Scientist: The target is a transcriptional regulator from Hafnia alvei, possibly just one domain: MDLKTYLKSNRITQQQFADIVGCSQSSISSVIKGKSKFGPETAVEVAAATNYEVTPHELRPTIFIRPTDGIPEEHQNTTKEN

The starting antibody Fv, numbered sequentially along each chain, is: VH: QVQLQESGPGLVKPSETLSLTCTVSGGSDYGRPPAWGWIRQPPGKGLEWIGSIFRSGSADYNPSLKSRVTISVDTSKNQFSLKMNSMTAADTAVYYCARGRVYIAKGSGGFTTFAAAYWGQGTLVTVSS VL: QSALTQPPSVSGAPGQRVAISCTGSSANDEAIFYVHWYQQLPRTAPKLLIYGNKHRASGVPDRFSGSQSGTSASLVITGLQPEDEADYFCQSFDSSLGATVFGTGTKVTVL

Folding the sequences together gives this model.
Amino acid sequence: MDLKTYLKSNRITQQQFADIVGCSQSSISSVIKGKSKFGPETAVEVAAATNYEVTPHELRPTIFIRPTDGIPEEHQNTTKEN
Amino acid sequence: QVQLQESGPGLVKPSETLSLTCTVSGGSDYGRPPAWGWIRQPPGKGLEWIGSIFRSGSADYNPSLKSRVTISVDTSKNQFSLKMNSMTAADTAVYYCARGRVYIAKGSGGFTTFAAAYWGQGTLVTVSS
Amino acid sequence: QSALTQPPSVSGAPGQRVAISCTGSSANDEAIFYVHWYQQLPRTAPKLLIYGNKHRASGVPDRFSGSQSGTSASLVITGLQPEDEADYFCQSFDSSLGATVFGTGTKVTVL
């Protein structure tokens, strides 16, 4: 799912998420508005913070070309109930 | 290897303020910024989360303790601290500092959990009248 | 404080399977139960075993597994070994407190 939808569905503020991933709230806002993109390292960190409900591929499809690129092996076949 | 060491007094009088420091040494950044936390365990009993703090200085506290607890971080010294006011005999416990990650509790309206991956040895704090 | 409910003790012979339940209050019956598990050997600090319901921490053997369904979570130890004798704690969010809480703890005894 996209990051905006993830934050809304989990009722997480951009400031709370910024603290969790270690970036500025303005960086989160700029990416959500489509004004900028996360760097590849930050995209992996953002994805990890969402437990990969937002993937590195969804954040940077030109860098993480396959849907599972940038996802650790132990997370790749995970469903909610597993 | 990440190592954590608690330091501070082992004995505190009732009504006084506990002040503990955790020194973090070794380890590396894992690409995701860590969070730090304080957890306590009364002798022979279970664990109680006190609070957690991010590198930014933002902190979350156990609501039952929030009115008398302050956690702070000094990244220049690789240290974080706990201050707990108005100590009573019920606060006698082993106090652990920890380093870990914060996870989002899905569907919680912004609540999080702190998974403590690295723990200090613990320091016994006795509150004695 | 509220605590997650765990059985006080479970036991098994070497090589057997044991399971430890972790049950939330009625306020945790929404699917927000994101559970961590810790092992505490005698006179030592706790050690993270499982995070996020089922993910093993670094260096944890695959005989340890976790699962979650509804307001309940389970830690399973297969191929039980003498060194697995310890106290085990679950940790999750408690919506009635608005805080992270630990379970009551389970002593695992290897017969």

How does it sit?

Colleague: Every structure and outcome here is a computer prediction, not a measurement. In CDR-H3, VH Ile104 lies against the target's Tyr6, Ile12, Phe17 and Ile20, while VH Lys106 forms a salt bridge with its Glu53. CDR-H2 holds target Asp19 and Ile20, CDR-H1 spans Val21, Gly22, Glu45 and Ala49, and VL reaches Asn51, His75 and Thr78.

Scientist: The first round is VL Thr100→Gln, at a CDR-L3 position without lasting target contact. Does binding go down?

Colleague: No, it is predicted to stay level. Glutamine makes no lasting contact either. Some contacts fade elsewhere, including VL Tyr34's hydrogen bond to target Asn51. The starting design remains the parent.

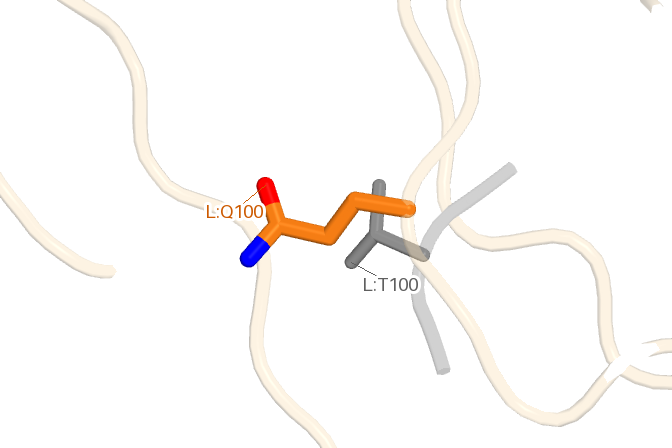
VL Thr100→Gln, with no target residue nearby; close-ups show old side chains gray, new ones orange and target residues blue. Each close-up shows one of several predicted models, with close polar atoms joined by dashes; the text counts only contacts that most of the models share.

Scientist: VH Gly31, in CDR-H1, grazes target Glu45. Does Gly31→Ser improve binding?

Colleague: No, predicted binding is worse, and the variant cannot be placed reliably. The loop may need glycine's backbone freedom, so glycine stays.

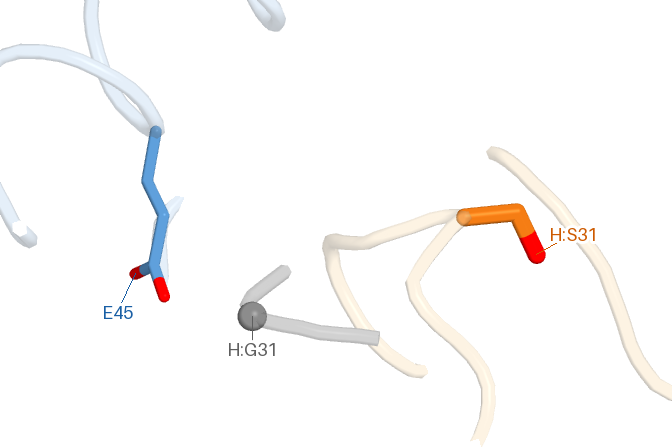
VH Gly31→Ser overlaid on the parent's pose, beside target Glu45.

Scientist: VL His55, in CDR-L2, rests against target His75 and Thr78. With His55→Thr, is there a gain, a loss or no real change?

Colleague: No real change is predicted. Threonine hydrogen-bonds to target His75, perhaps offsetting the lost packing. The parent stands.

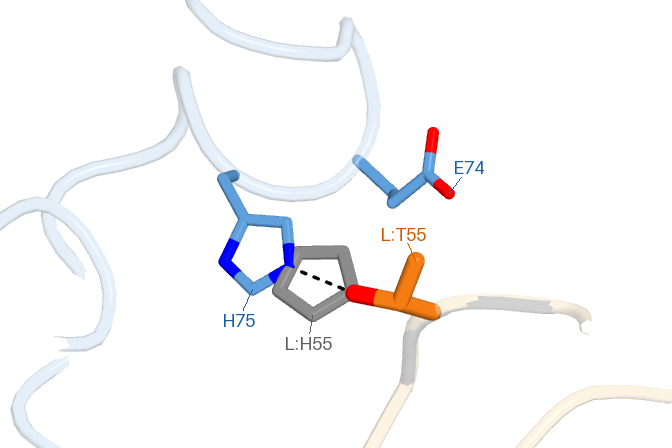
VL His55→Thr near target Glu74 and His75, with the old binder overlaid on the new pose.

Scientist: VH Gly107, in CDR-H3, hydrogen-bonds through its backbone to target Asn10. Is Gly107→Lys favourable?

Colleague: It is neutral in the prediction and isn't kept. Lysine only skims target Ser9 and Asn10. VH Ile104 picks up Asn10 while VH Lys106 loses packing on target Glu53, so the shifts may cancel.

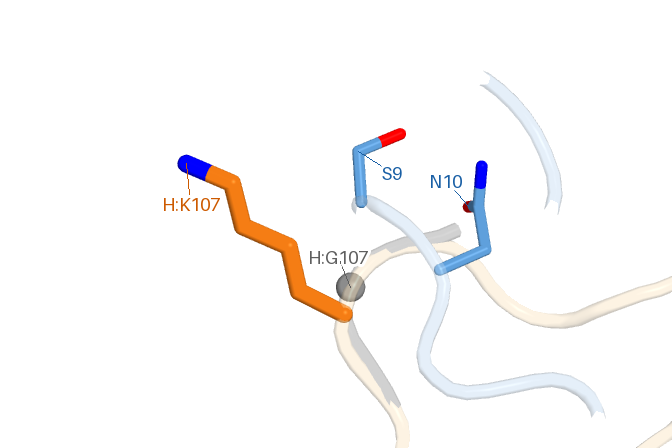
VH Gly107→Lys beside target Ser9 and Asn10.

Scientist: This round combines VH Arg32→Ser, VH Tyr103→Trp and VL Glu30→Gly. Arg32 lies against target Glu45 and Ala49; the others lack stable contacts. Which way does affinity move?

Colleague: Upward in the model, making this the new parent. The pose shifts: Trp103 settles on target Ala49 and Asn51, Ser32 just brushes Glu45 and Ala48, and Gly30 stays uninvolved. VH Pro33 moves onto target Glu45 and Ala49, and VH Arg55 bonds to the Val21 backbone, while CDR-H2's serines lose their hydrogen bonds to Asp19. Tryptophan's broad ring and the room left by arginine could both help, but no substitution can be credited alone.

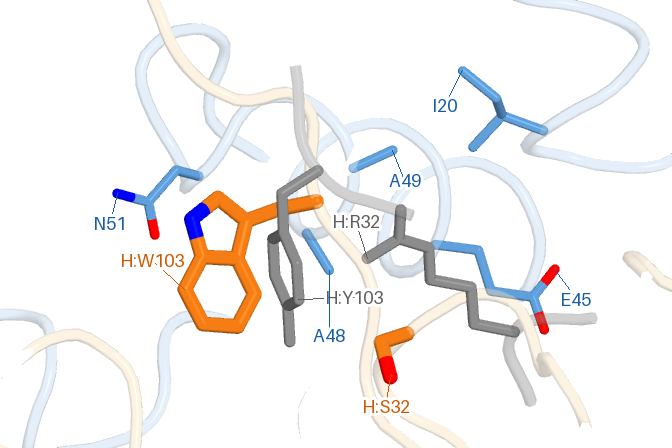
VH Arg32→Ser and Tyr103→Trp with target Ile20, Glu45, Ala48, Ala49 and Asn51.

Scientist: VH Lys106 packs against target Glu53 and forms that salt bridge. Does Lys106→His lower binding?

Colleague: Yes, predicted binding falls. Histidine hydrogen-bonds to target Asn10 and Glu53, but being shorter and mostly uncharged, it probably cannot replace the charge pair. Lysine stays.

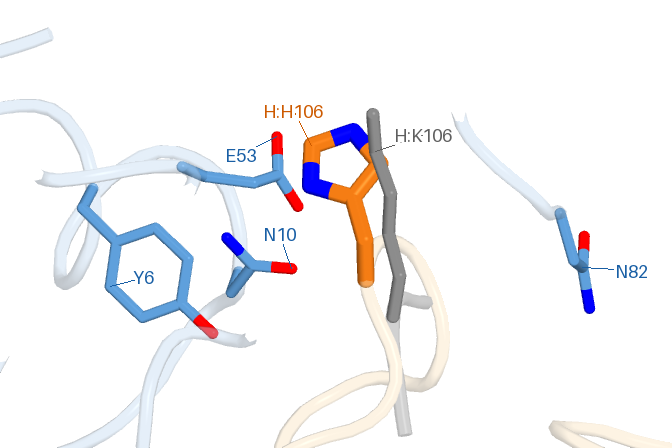
VH Lys106→His with target Tyr6, Asn10, Glu53 and Asn82.

Scientist: VL His55 now touches target Glu74 and His75, hydrogen-bonding to Glu74's backbone. Does His55→Leu bind better?

Colleague: Yes, predicted binding rises, and leucine joins the parent. It keeps both packing contacts without the hydrogen bond. Since polar threonine brought no gain earlier, nonpolar packing may matter more here.

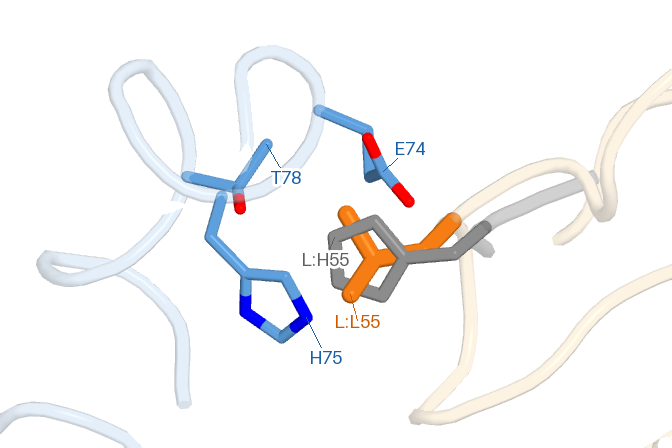
VL His55→Leu with target Glu74, His75 and Thr78.

Scientist: VL Tyr51, in the framework, hydrogen-bonds to target Glu74. Is Tyr51→Phe a gain, a loss or neither?

Colleague: A predicted loss, so tyrosine remains. Phenylalanine hardly reaches target Glu74 and His75. The substitution removes only the hydroxyl, suggesting that its hydrogen bond matters.

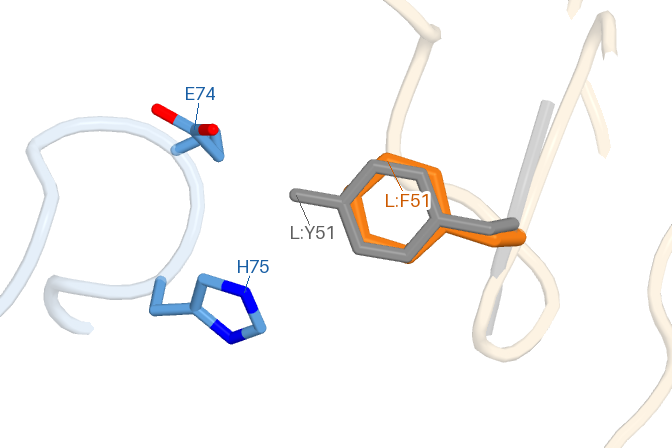
VL Tyr51→Phe beside target Glu74 and His75.

Scientist: VH Gly107 now lightly touches target Asn10 and Arg11. Is Gly107→Thr favourable?

Colleague: No, it is predicted to be unfavourable and is dropped. Threonine finds no lasting contact. VH Lys106 trades packing on target Glu53 for Asn10, while VH Trp103 and Ile104 lose packing and a backbone hydrogen bond, respectively, with target Ala49. Lysine was tolerated in the earlier parent, so threonine's branching beside the backbone may be the problem.

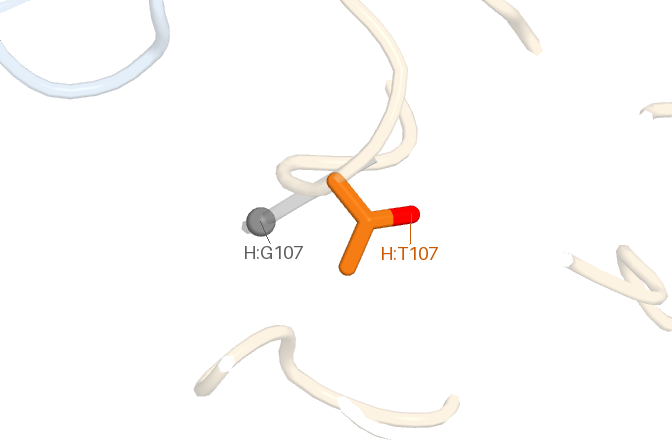
VH Gly107→Thr, with no target residue close enough to draw.

Scientist: Next come VH Tyr30→Asn, Pro33→Asp and Lys106→Arg together. Tyr30 grazes target Glu41, Pro33 rests on Val21, Glu45 and Ala49, and Lys106 pairs with Glu53. Where does affinity go?

Colleague: Sharply downward in the prediction, with no dependable pose, so none is kept. Aspartate would put negative charge beside target Glu45 and a nonpolar patch. That makes it a plausible culprit, but the effects cannot be separated.

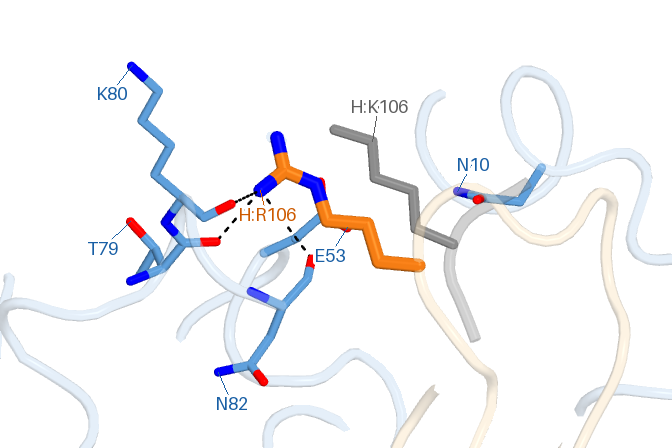
VH Lys106→Arg with target Asn10, Glu53, Thr79, Lys80 and Asn82.

Scientist: VH Arg101, in CDR-H3, only just reaches target His75. Does Arg101→Tyr reduce binding?

Colleague: Yes, predicted binding drops steeply, and no convincing pose emerges. Such a faint contact doesn't explain that; arginine may support the loop, or the rigid ring may not fit. Arginine stays.

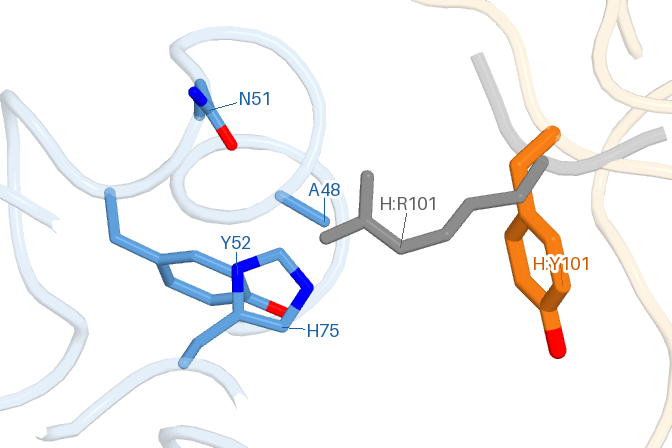
VH Arg101→Tyr overlaid on the parent's pose, with target Ala48, Asn51, Tyr52 and His75.

Scientist: VH Ala115, also in CDR-H3, has no persistent target contact. Does Ala115→Ser improve binding?

Colleague: Yes, modelled binding goes up, giving a new parent. Serine stays off the target too, but VH Arg101 now hydrogen-bonds to target Asn51 and the Ala48 backbone, and VH Val102 meets Ile20. VH Trp103 leaves target Ala49, and VH Ile104 loses Ile12 and its backbone bond to Ala49. The effect looks indirect, perhaps through loop shape.

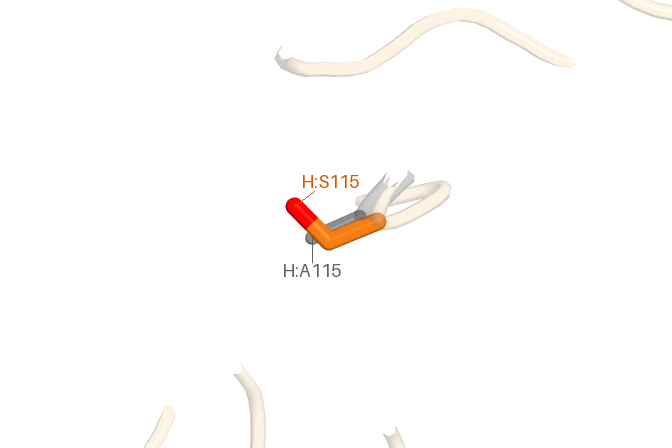
VH Ala115→Ser, with no target residue close enough to draw.

Scientist: VL Thr100 still has no stable contact. With Thr100→Gln in this parent, is it gain, loss or no change?

Colleague: A large predicted loss, so threonine stays. Glutamine remains off the target, yet VH Arg101 loses its new bonds and VH Pro33 leaves target Ala49, although VH Ile104 recovers contacts with Tyr6, Ile12 and Ala49. The substitution was neutral earlier, so it may disturb this parent's particular CDR-H3 arrangement.

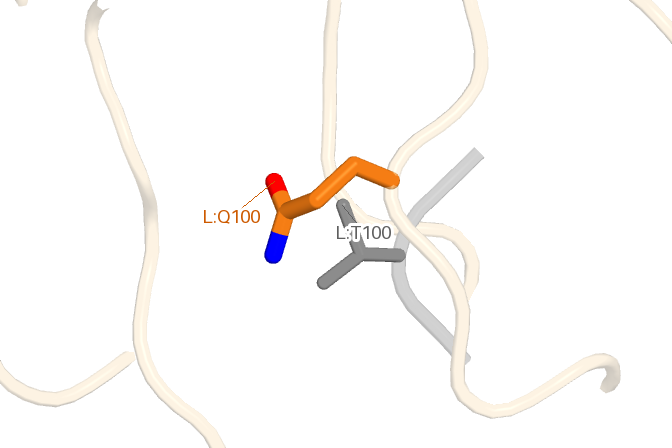
VL Thr100→Gln, with no target residue close enough to draw.

Scientist: VH Ala59, in CDR-H2, doesn't engage the target consistently. Is Ala59→Pro favourable?

Colleague: It is predicted to be neutral. Proline doesn't engage it either, and the backbone apparently tolerates the ring. The parent is unchanged.

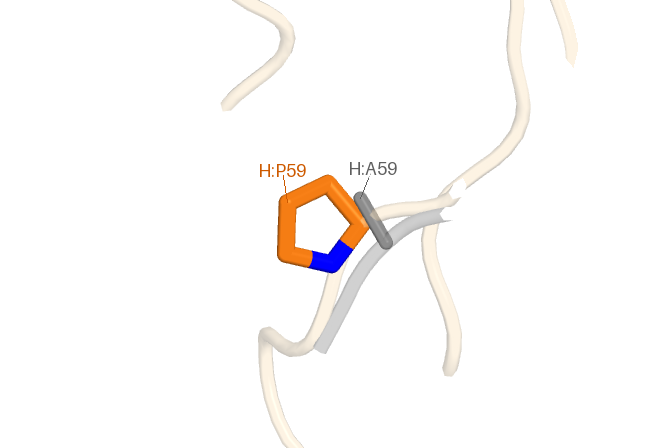
VH Ala59→Pro, with no target residue close enough to draw.

Scientist: Now take VH Arg55→Lys, VH Thr112→Ile and VL Thr100→Gln. Arg55 bonds to target Val21's backbone and forms a salt bridge with Glu45, Thr112 lies against Ile20, and Thr100 has no lasting partner. Which way does affinity move?

Colleague: Downward in the model, so the set is dropped. Lysine keeps the salt bridge and touches target Gly22, but loses the backbone bond. Ile112 scarcely meets target Ile20, VH Phe54 leaves it, and VH Ile104 regains Ile12. Gln100 remains uninvolved, but it hurt this parent alone, so the VH substitutions can't be blamed individually.

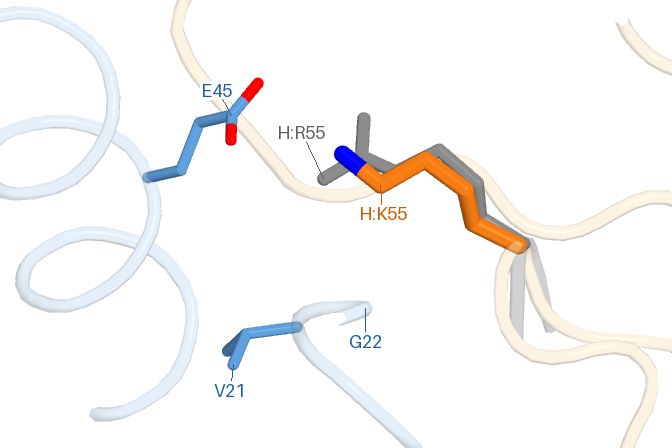
VH Arg55→Lys with target Val21, Gly22 and Glu45.

Scientist: VH Tyr30 now lacks any regular contact. Does Tyr30→Ser lower binding?

Colleague: No, predicted binding holds level. Serine also stays clear of the target, suggesting the ring contributes little. The parent stands.

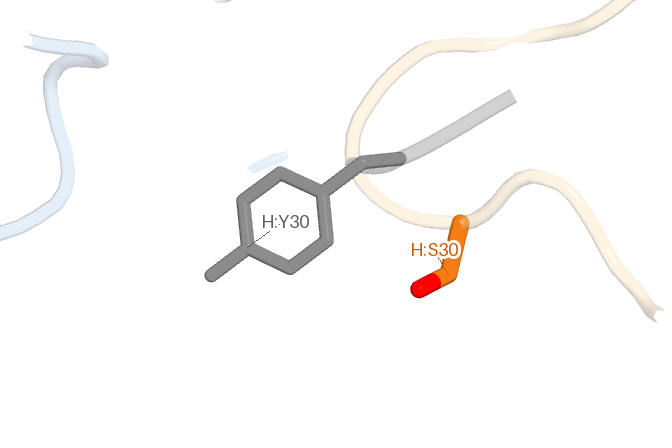
VH Tyr30→Ser, with no target residue close enough to draw.

Scientist: VH Arg55 still links target Glu45 and the Val21 backbone. Does Arg55→Ser bind better?

Colleague: No, predicted binding is far worse, so arginine stays. Serine merely brushes target Gly22, though VH Ile104 regains Ile12. Short and uncharged, serine loses both of arginine's interactions, which probably explains the fall.

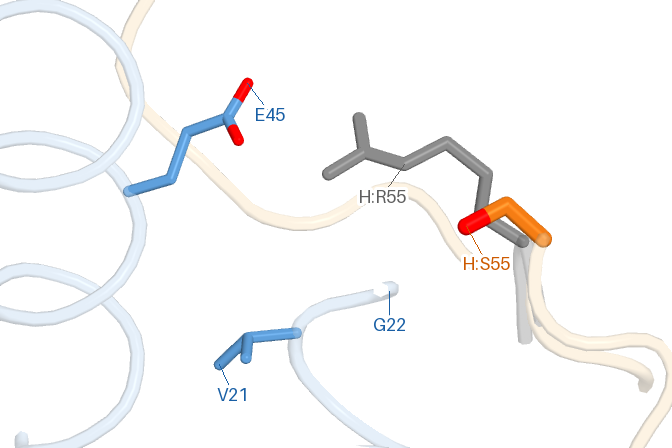
VH Arg55→Ser with target Val21, Gly22 and Glu45.

Scientist: Which design is best overall?

Colleague: The one carrying VH Arg32→Ser, Tyr103→Trp and Ala115→Ser with VL Glu30→Gly and His55→Leu. It is predicted to bind far better than the start, with moderate confidence in the interface: VH: QVQLQESGPGLVKPSETLSLTCTVSGGSDYGSPPAWGWIRQPPGKGLEWIGSIFRSGSADYNPSLKSRVTISVDTSKNQFSLKMNSMTAADTAVYYCARGRVWIAKGSGGFTTFSAAYWGQGTLVTVSS VL: QSALTQPPSVSGAPGQRVAISCTGSSANDGAIFYVHWYQQLPRTAPKLLIYGNKLRASGVPDRFSGSQSGTSASLVITGLQPEDEADYFCQSFDSSLGATVFGTGTKVTVL

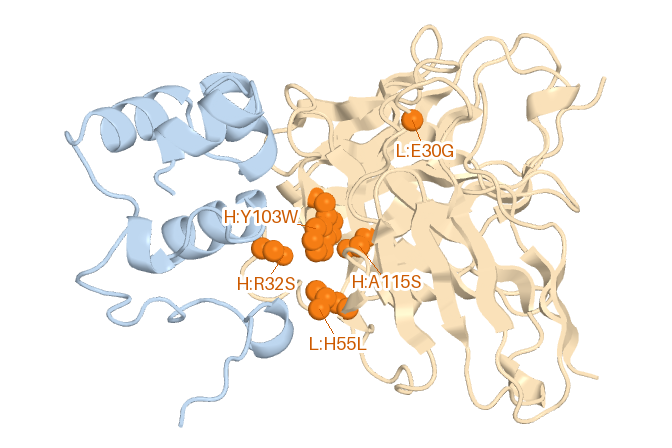
The final complex, with the target pale blue, the binder pale orange and side chains differing from the start as orange spheres.

Scientist: What does this target want from a binder?

Colleague: The predictions favour nonpolar packing flanked by long, positive side chains. VH Phe54, Val102, Ile104 and Thr112 gather around target Ile20, and VH Pro33 covers Val21, Glu45 and Ala49. VH Arg55 and Lys106 pair with target Glu45 and Glu53, while VH Arg101 hydrogen-bonds to Ala48, Asn51 and His75. The aromatic VH Trp103 and VL Tyr34 also meet target Asn51. Near target Glu74 and His75, the predictions favour leucine at VL 55 and tyrosine's hydroxyl at VL 51.

They also favour glycine at VH 31 and, away from the target, serine at VH 115 with threonine at VL 100. They argue against removing the positive charges at VH 55, 101 or 106, placing threonine at VH 107, or assuming that a substitution tolerated in one parent will be tolerated in another.